Q: What chemical problem does this site on bacterial L-threonylcarbamoyladenylate synthase pose?

A: It sets an exposed strand edge beside a helix, mixing backbone hydrogen-bonding groups with greasy and charged side chains. A binder must replace the water around the polar groups while fitting the nonpolar ones. All structures and outcomes here are computed, and none is measured in an assay.

Q: The target sequence is: MILSAVKVLRQGGVVAHPTDTCYGLAVDIFNKAALERLYELKGMSQEKPVSILVRSLKEAKEYGEFSKIALDLAARYWPGSLTLVVPRTEKAPVFLNSKQDTIGIRVIVEDWTKNLLEAFGSPLSTTSANKHGQASPYSVAEILVQPDFLIDGGNLDPKNQPSTIVEVIGAQKRILRQGNIVV

The starting minibinder, our first baseline, is: MSKLRLLGIMFLPGKRIFIVRQDGKIYFILYDLATGKGKVVEVLDEDATDEEEEKPIEEVEKLAKKQ

Backbone model:
Amino acid sequence: MILSAVKVLRQGGVVAHPTDTCYGLAVDIFNKAALERLYELKGMSQEKPVSILVRSLKEAKEYGEFSKIALDLAARYWPGSLTLVVPRTEKAPVFLNSKQDTIGIRVIVEDWTKNLLEAFGSPLSTTSANKHGQASPYSVAEILVQPDFLIDGGNLDPKNQPSTIVEVIGAQKRILRQGNIVV
Amino acid sequence: MSKLRLLGIMFLPGKRIFIVRQDGKIYFILYDLATGKGKVVEVLDEDATDEEEEKPIEEVEKLAKKQ
């Protein structure tokens, strides 16, 4: 089943997957057409950024500039429900979040998505599995957009908060969204 | 009373492939949206008899009609 999802990702498809918050949509960040399809599926402005999922802090550092504060937060809370928004490196594709000098990065704890990342072997973009502005889905039945592949991780807890989002640029730290993790 | 568990769905033009677990086997069931009929196209763990395949096909056909 994971290998089928990987095949879809390699072909530029959109995969719906469970997370430790709600269901998300993933594409290959190095596939421009896949990212464009993701934005179209969500009905989302290209000015809105998406985050990336990576397998480890080591991989995160290839795509983002991690100051001492960012490293400390990652060491404390990753894998976990924390998204760090940091300055992007040149390894991040120019068409990914093209209106932003920063990039949101997360090392996720959820087993299906962790296994998907390991099998795919490269970062994935991620965003909630819904039309922009609509309620987050916590079950397959609540996913109203149509991906190319869907991983059924069961019913997620509808009380799950979204990830905490913290922007860290050098010594500057700013909370952009408060979830369960208090930083 | 073995319950069918949905593992995943592949979305194809006019068709779906439902990946389901039942009785320790994983079935890939091709569902035709136009006819409402399902067909097992793969079993991962062991061979299944035609009779063993009928139950997950029927359950997938019911599941697919909710979508």

How do they meet?

A: The binder's first strand pairs with the target's edge, with backbone hydrogen bonds from binder L7, I9 and F11 to target D152, L150 and D148, respectively.

Q: Round 1 makes the binder mutations L7->F/G8->A/I9->L/F28->M. L7 and I9 bond to the target strand, G8 grazes target L150, I151 and D152, and F28 brushes target S4. What happens?

A: Predicted affinity falls. The backbone bonds survive, F7 meets target M1, and A8 meets target M1 and F149. However, M28 has no steady contact and binder I19 leaves target F149. No single mutation can be blamed.

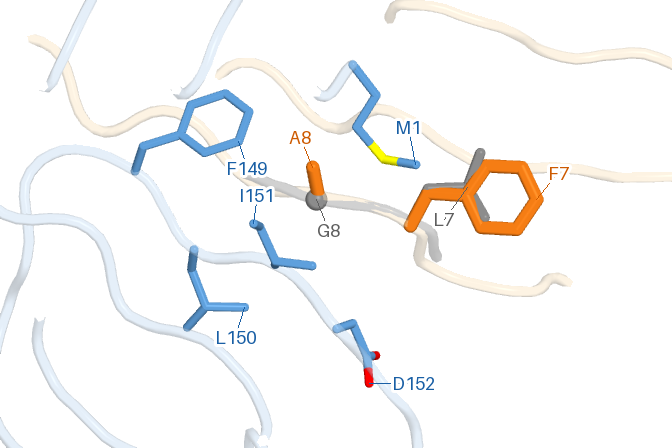
L7->F and G8->A near target M1, F149 and L150, with old side chains gray, new ones orange and target residues blue. These views use one predicted model apiece and draw its polar contacts as dashes; the text counts only contacts that most of the models share.

Q: Round 2 takes G8->A alone, where glycine skims the target strand. How does it fare?

A: It is predicted to be tolerated, with no clear gain, so the baseline stays. The methyl group reaches target M1 and F149, and binder F11 adds target L150. Binder I19 loses target M1, perhaps offsetting this.

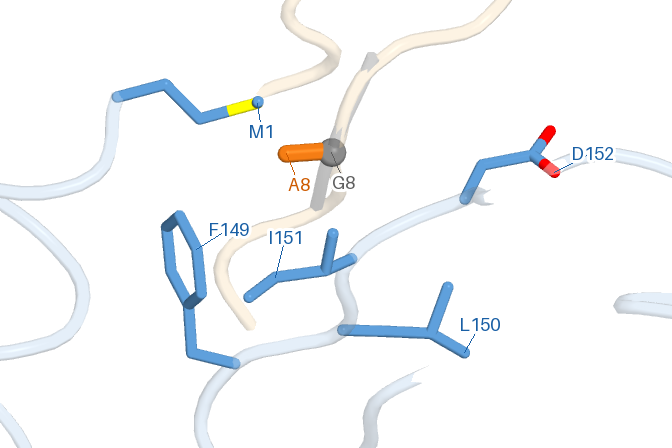
G8->A beside target M1, F149 and L150.

Q: Round 3 is F11->N. The ring rests on target Q146, P147 and D148. What follows?

A: Predicted affinity falls sharply, and no reliable pose emerges. A small polar amide probably cannot replace the ring's broad packing surface.

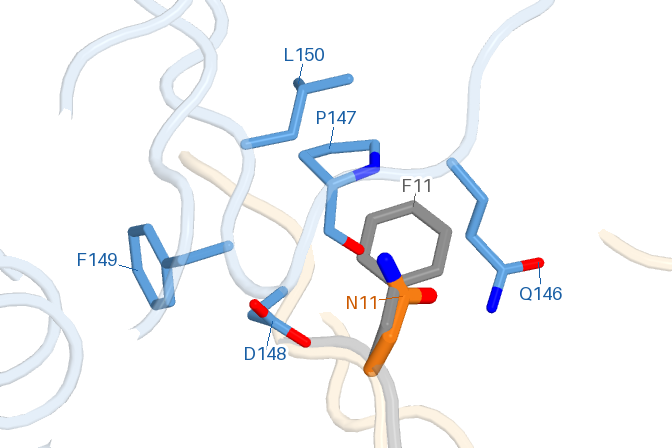
F11->N overlaid on the earlier pose, by target Q146, P147 and D148.

Q: Round 4 combines L7->M/M10->E/F11->Y/R16->K. L7 and F11 pair with the target strand, M10 lies on target F149, and R16 hydrogen-bonds to target Q146. The result?

A: The set is predicted to be severely damaging, leaving the binder's placement uncertain. Glutamate against a greasy patch is one suspect, though the mutations are not separated.

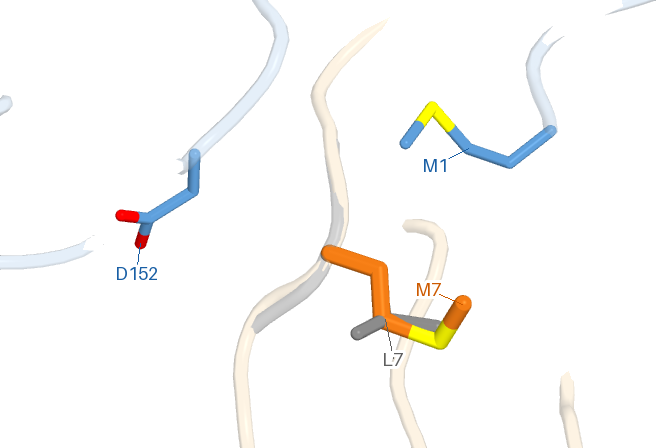
L7->M overlaid on the earlier pose, near target M1 and D152.

Q: Round 5 tries M1->N/F28->Y/E53->K/E54->L in the binder. Only F28 touches the target, lightly at S4. And this set?

A: It outperforms in silico and becomes the baseline. N1 and Y28 make no steady contact, but in the binder's helix K53 grazes target S4 and L54 packs against target L3, S4 and K7. Binder D50 meets target L3, E58 meets target K7, and E61 forms a salt bridge with that lysine. Leucine plausibly helps the helices nest together, although credit belongs to the group.

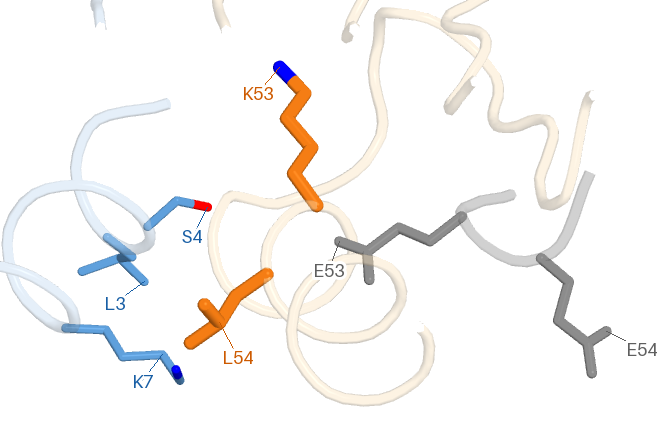
E54->L and E53->K by target L3, S4 and K7, with the old binder overlaid on the new pose.

Q: Round 6 is L7->I/I9->P/L30->P/L54->D. L7 and I9 pair with the target strand, L7 also touches target M1, L30 has no steady contact, and L54 sits on the target helix. What is predicted?

A: A steep fall in affinity, without a dependable pose. Proline lacks the backbone NH used in strand pairing, and aspartate puts charge where leucine packed. Either could contribute.

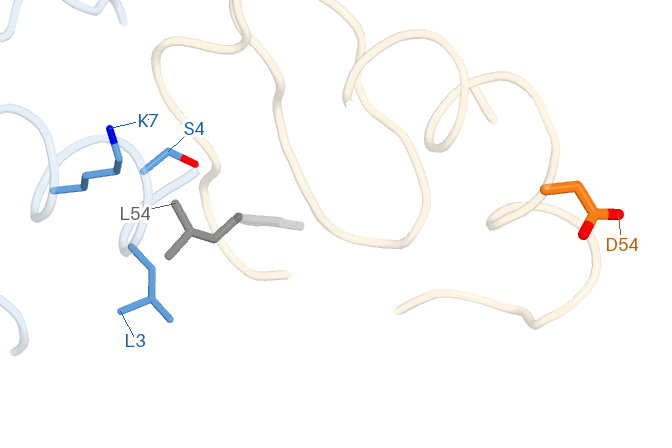
L54->D overlaid on the earlier pose, facing target L3, S4 and K7.

Q: Round 7 makes I19->K, on the binder's second strand, where isoleucine touches target M1 and F149. What does it do?

A: It underperforms badly in silico, and no convincing complex forms. Burying a charge between methionine and phenylalanine is probably costly.

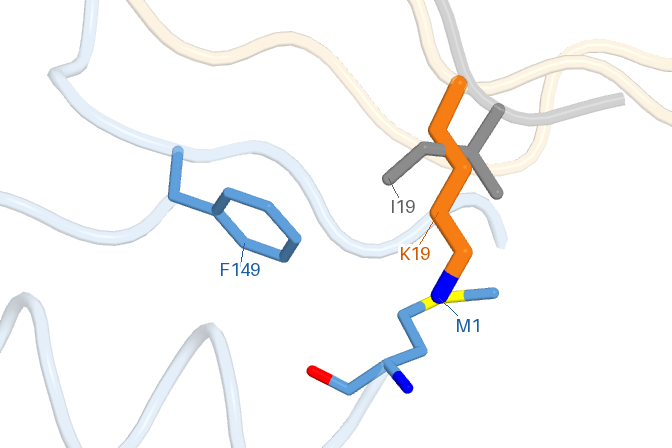
I19->K beside target M1 and F149.

Q: Round 8 brings L6->F/I9->R/K53->S/E58->W. In that order, the old residues touch target D152, L150, S4 and K7, with K53 only grazing. How does it compare?

A: Predicted affinity drops far below the baseline's, and the pose is unresolved. The larger side chains might crowd the interface, but the cause is not isolated.

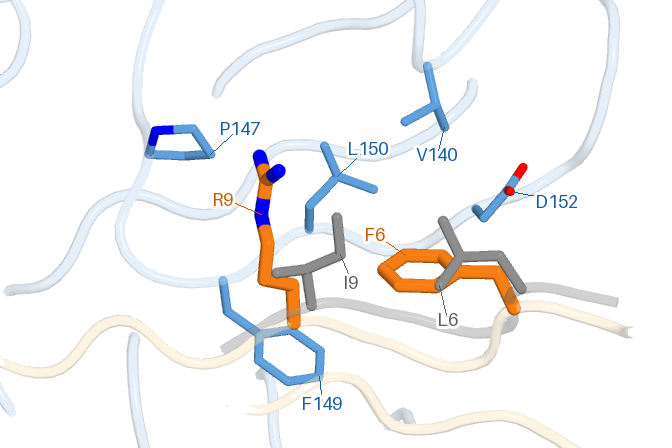
I9->R and L6->F overlaid on the earlier pose, near target V140, L150 and D152.

Q: Round 9 is D50->E, where the aspartate touches target L3. What comes of it?

A: Predicted affinity rises, and E50 is carried forward. It keeps the L3 contact and hydrogen-bonds to the backbone of target M1, I2 and L3. The extra methylene likely lets the carboxylate cap the start of the target helix, where backbone NH groups lack partners.

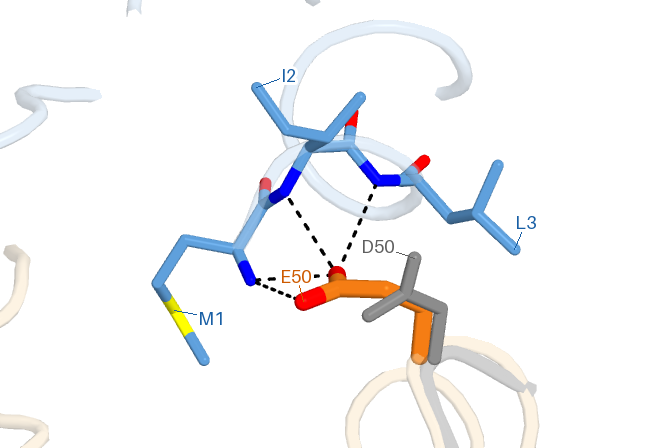
D50->E at target M1, I2 and L3.

Q: Round 10 tests M10->K. The methionine now lies against target V8 and F149. What is the effect?

A: It is predicted to be damaging, so M10 stays. Lysine keeps both contacts, binder F11 gains target F149, and the salt bridge to target K7 passes from binder E61 to E58. These contacts do not clearly explain the loss.

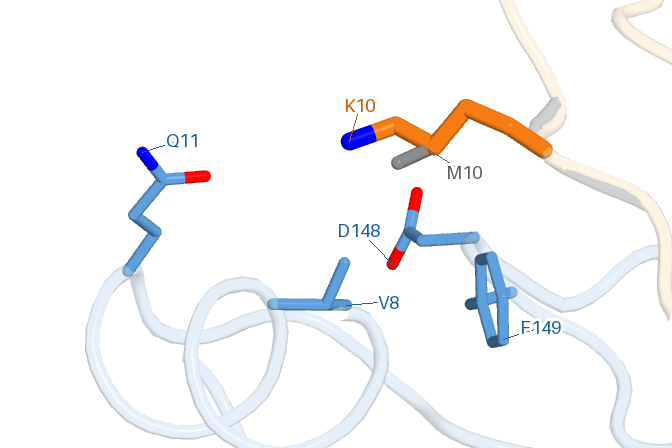
M10->K among target V8, Q11, D148 and F149.

Q: Round 11 is F11->P. F11 covers target Q146, P147, D148 and L150, and its backbone bonds to D148. The outcome?

A: The variant underperforms heavily in silico, with no trustworthy pose. Proline removes both the aromatic ring and the backbone NH, probably undoing packing and pairing together.

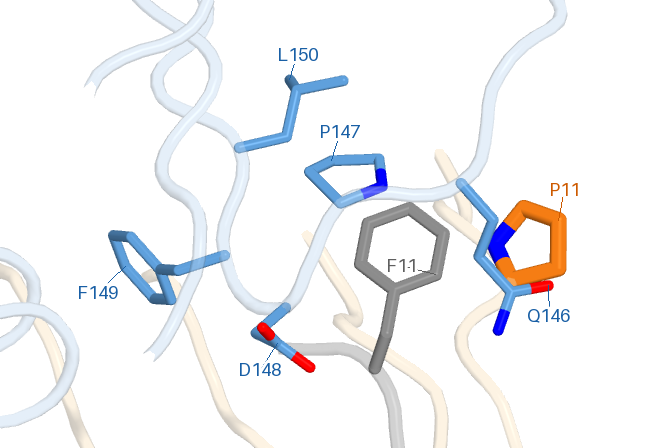
F11->P overlaid on the earlier pose, by target P147, D148 and L150.

Q: Round 12 makes F11->Y, replacing that same ring on target Q146, P147, D148 and L150. What then?

A: Predicted affinity holds about level, and F11 is retained. Tyrosine keeps the backbone bond and most of the packing, trading target L150 for F149. The aromatic ring seems to be what matters, which suggests tyrosine alone does not explain round 4.

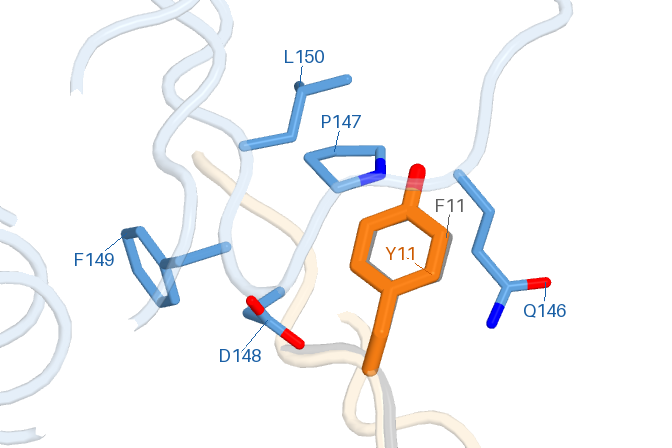
F11->Y against target Q146, P147, D148 and F149.

Q: Round 13 joins L6->K/I9->W/F11->V/R16->Q. L6 touches target D152, I9 bonds to target L150, F11 covers the adjoining target loop, and R16 bonds to target Q146. How does it go?

A: The combination is predicted to be highly damaging, and yields no credible pose. Losing the ring fits the other results at position 11, but the accompanying mutations may matter too.

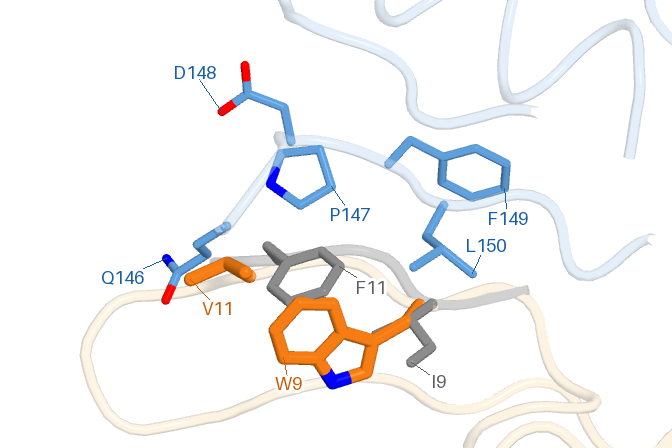
F11->V and I9->W overlaid on the earlier pose, near target P147, D148 and L150.

Q: Round 14 applies G8->A to the present baseline, where glycine lightly touches target L150 and D152. What is the verdict?

A: It is predicted to be advantageous and joins the baseline. A8 packs against target M1 and F149, binder E50 adds target I2, and binder I19 gives up target F149. The same mutation is neutral in round 2, so the methyl may pay off only once the binder's helix also holds the start of the target chain.

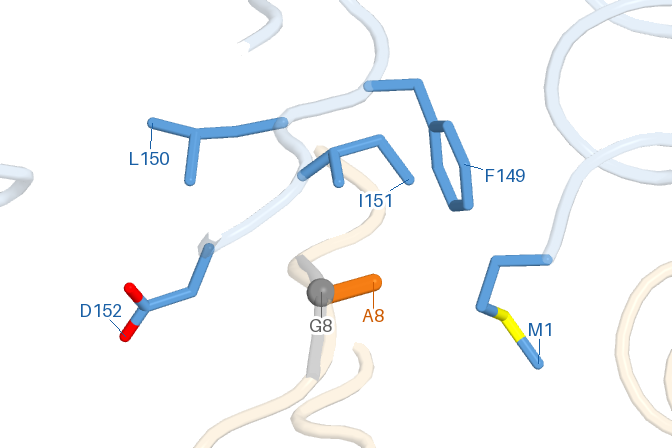
G8->A next to target M1, F149 and L150.

Q: Round 15 makes M10->K with A8 in place and methionine still on target V8 and F149. What happens here?

A: It is predicted to be tolerated, and the baseline is unchanged. K10 keeps target F149 but loses V8. Its hydrocarbon stem may partly stand in for methionine, though the contacts leave the difference from round 10 unexplained.

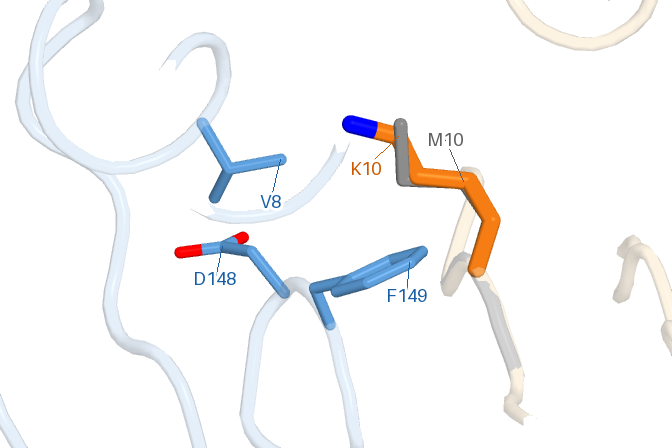
M10->K near target V8, D148 and F149.

Q: Round 16 is L7->V/A8->G/E50->D/L54->E. L7 bonds to target D152, A8 touches target M1 and F149, and E50 and L54 engage the start and side of the target helix. How does it fare?

A: Predicted affinity falls a long way, and the binder shifts. V7 keeps its backbone bond and touches target M1, and binder Y28 bonds to that residue's backbone. But G8 only skims the strand, while D50 and E54 lose steady contact. Giving up the cap and nonpolar packing together probably explains much of this.

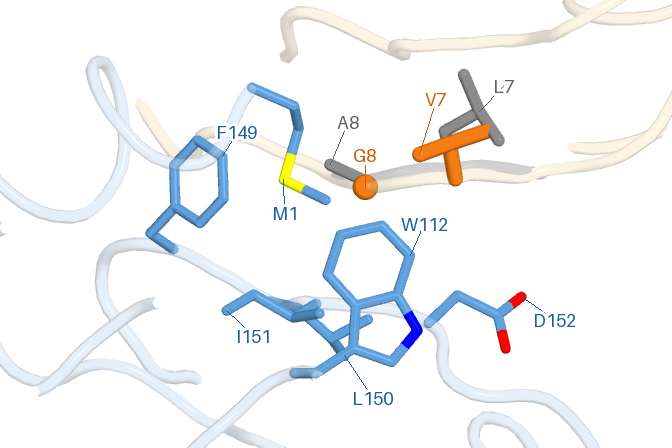
L7->V and A8->G near target M1, F149, L150 and D152.

Q: Round 17 is D45->H, on the binder's fourth strand, with no steady target contact. What is predicted?

A: It underperforms by a wide margin in silico. H45 makes no steady contact either, yet binder E50 loses its bond and packing with target M1, and binder M10 loses target V8, while binder I19 regains target F149. An indirect effect on the binder's shape is possible, but the cause is unclear.

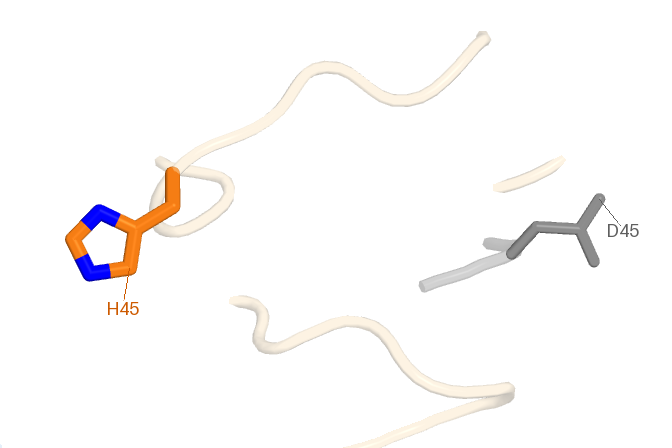
D45->H with the old binder overlaid on the new pose and no target residue close enough to draw.

Q: Which design is best overall?

A: The round 14 design, carrying M1->N/G8->A/F28->Y/D50->E/E53->K/E54->L. It far outperforms the start in silico, and its interface is confidently predicted.

Its sequence is: NSKLRLLAIMFLPGKRIFIVRQDGKIYYILYDLATGKGKVVEVLDEDATEEEKLKPIEEVEKLAKKQ

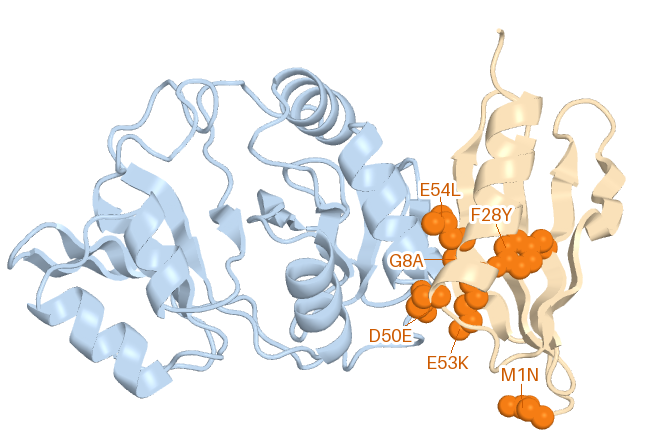
The whole final complex, with the target pale blue, the binder pale orange and side chains that differ from the start as orange spheres.

Q: What does this target want from a binder?

A: The predictions favor a strand and a helix working together. On the strand, binder positions 7, 9 and 11 pair with the target backbone, and an aromatic ring at 11 covers the loop around target P147. Alanine at 8, methionine at 10 and isoleucine at 19 suit the greasy patch around target M1, V8 and F149, although alanine's benefit and lysine's cost at 10 depend on the background.

On the helix, they favor glutamate at 50 to cap the target helix and, on evidence from grouped mutations only, leucine at 54 against target L3, S4 and K7. They disfavor proline in the pairing strand, asparagine at 11, lysine at 19 and probably acidic residues at 54. They also favor keeping binder D45 over histidine, even though it makes no steady contact with the target.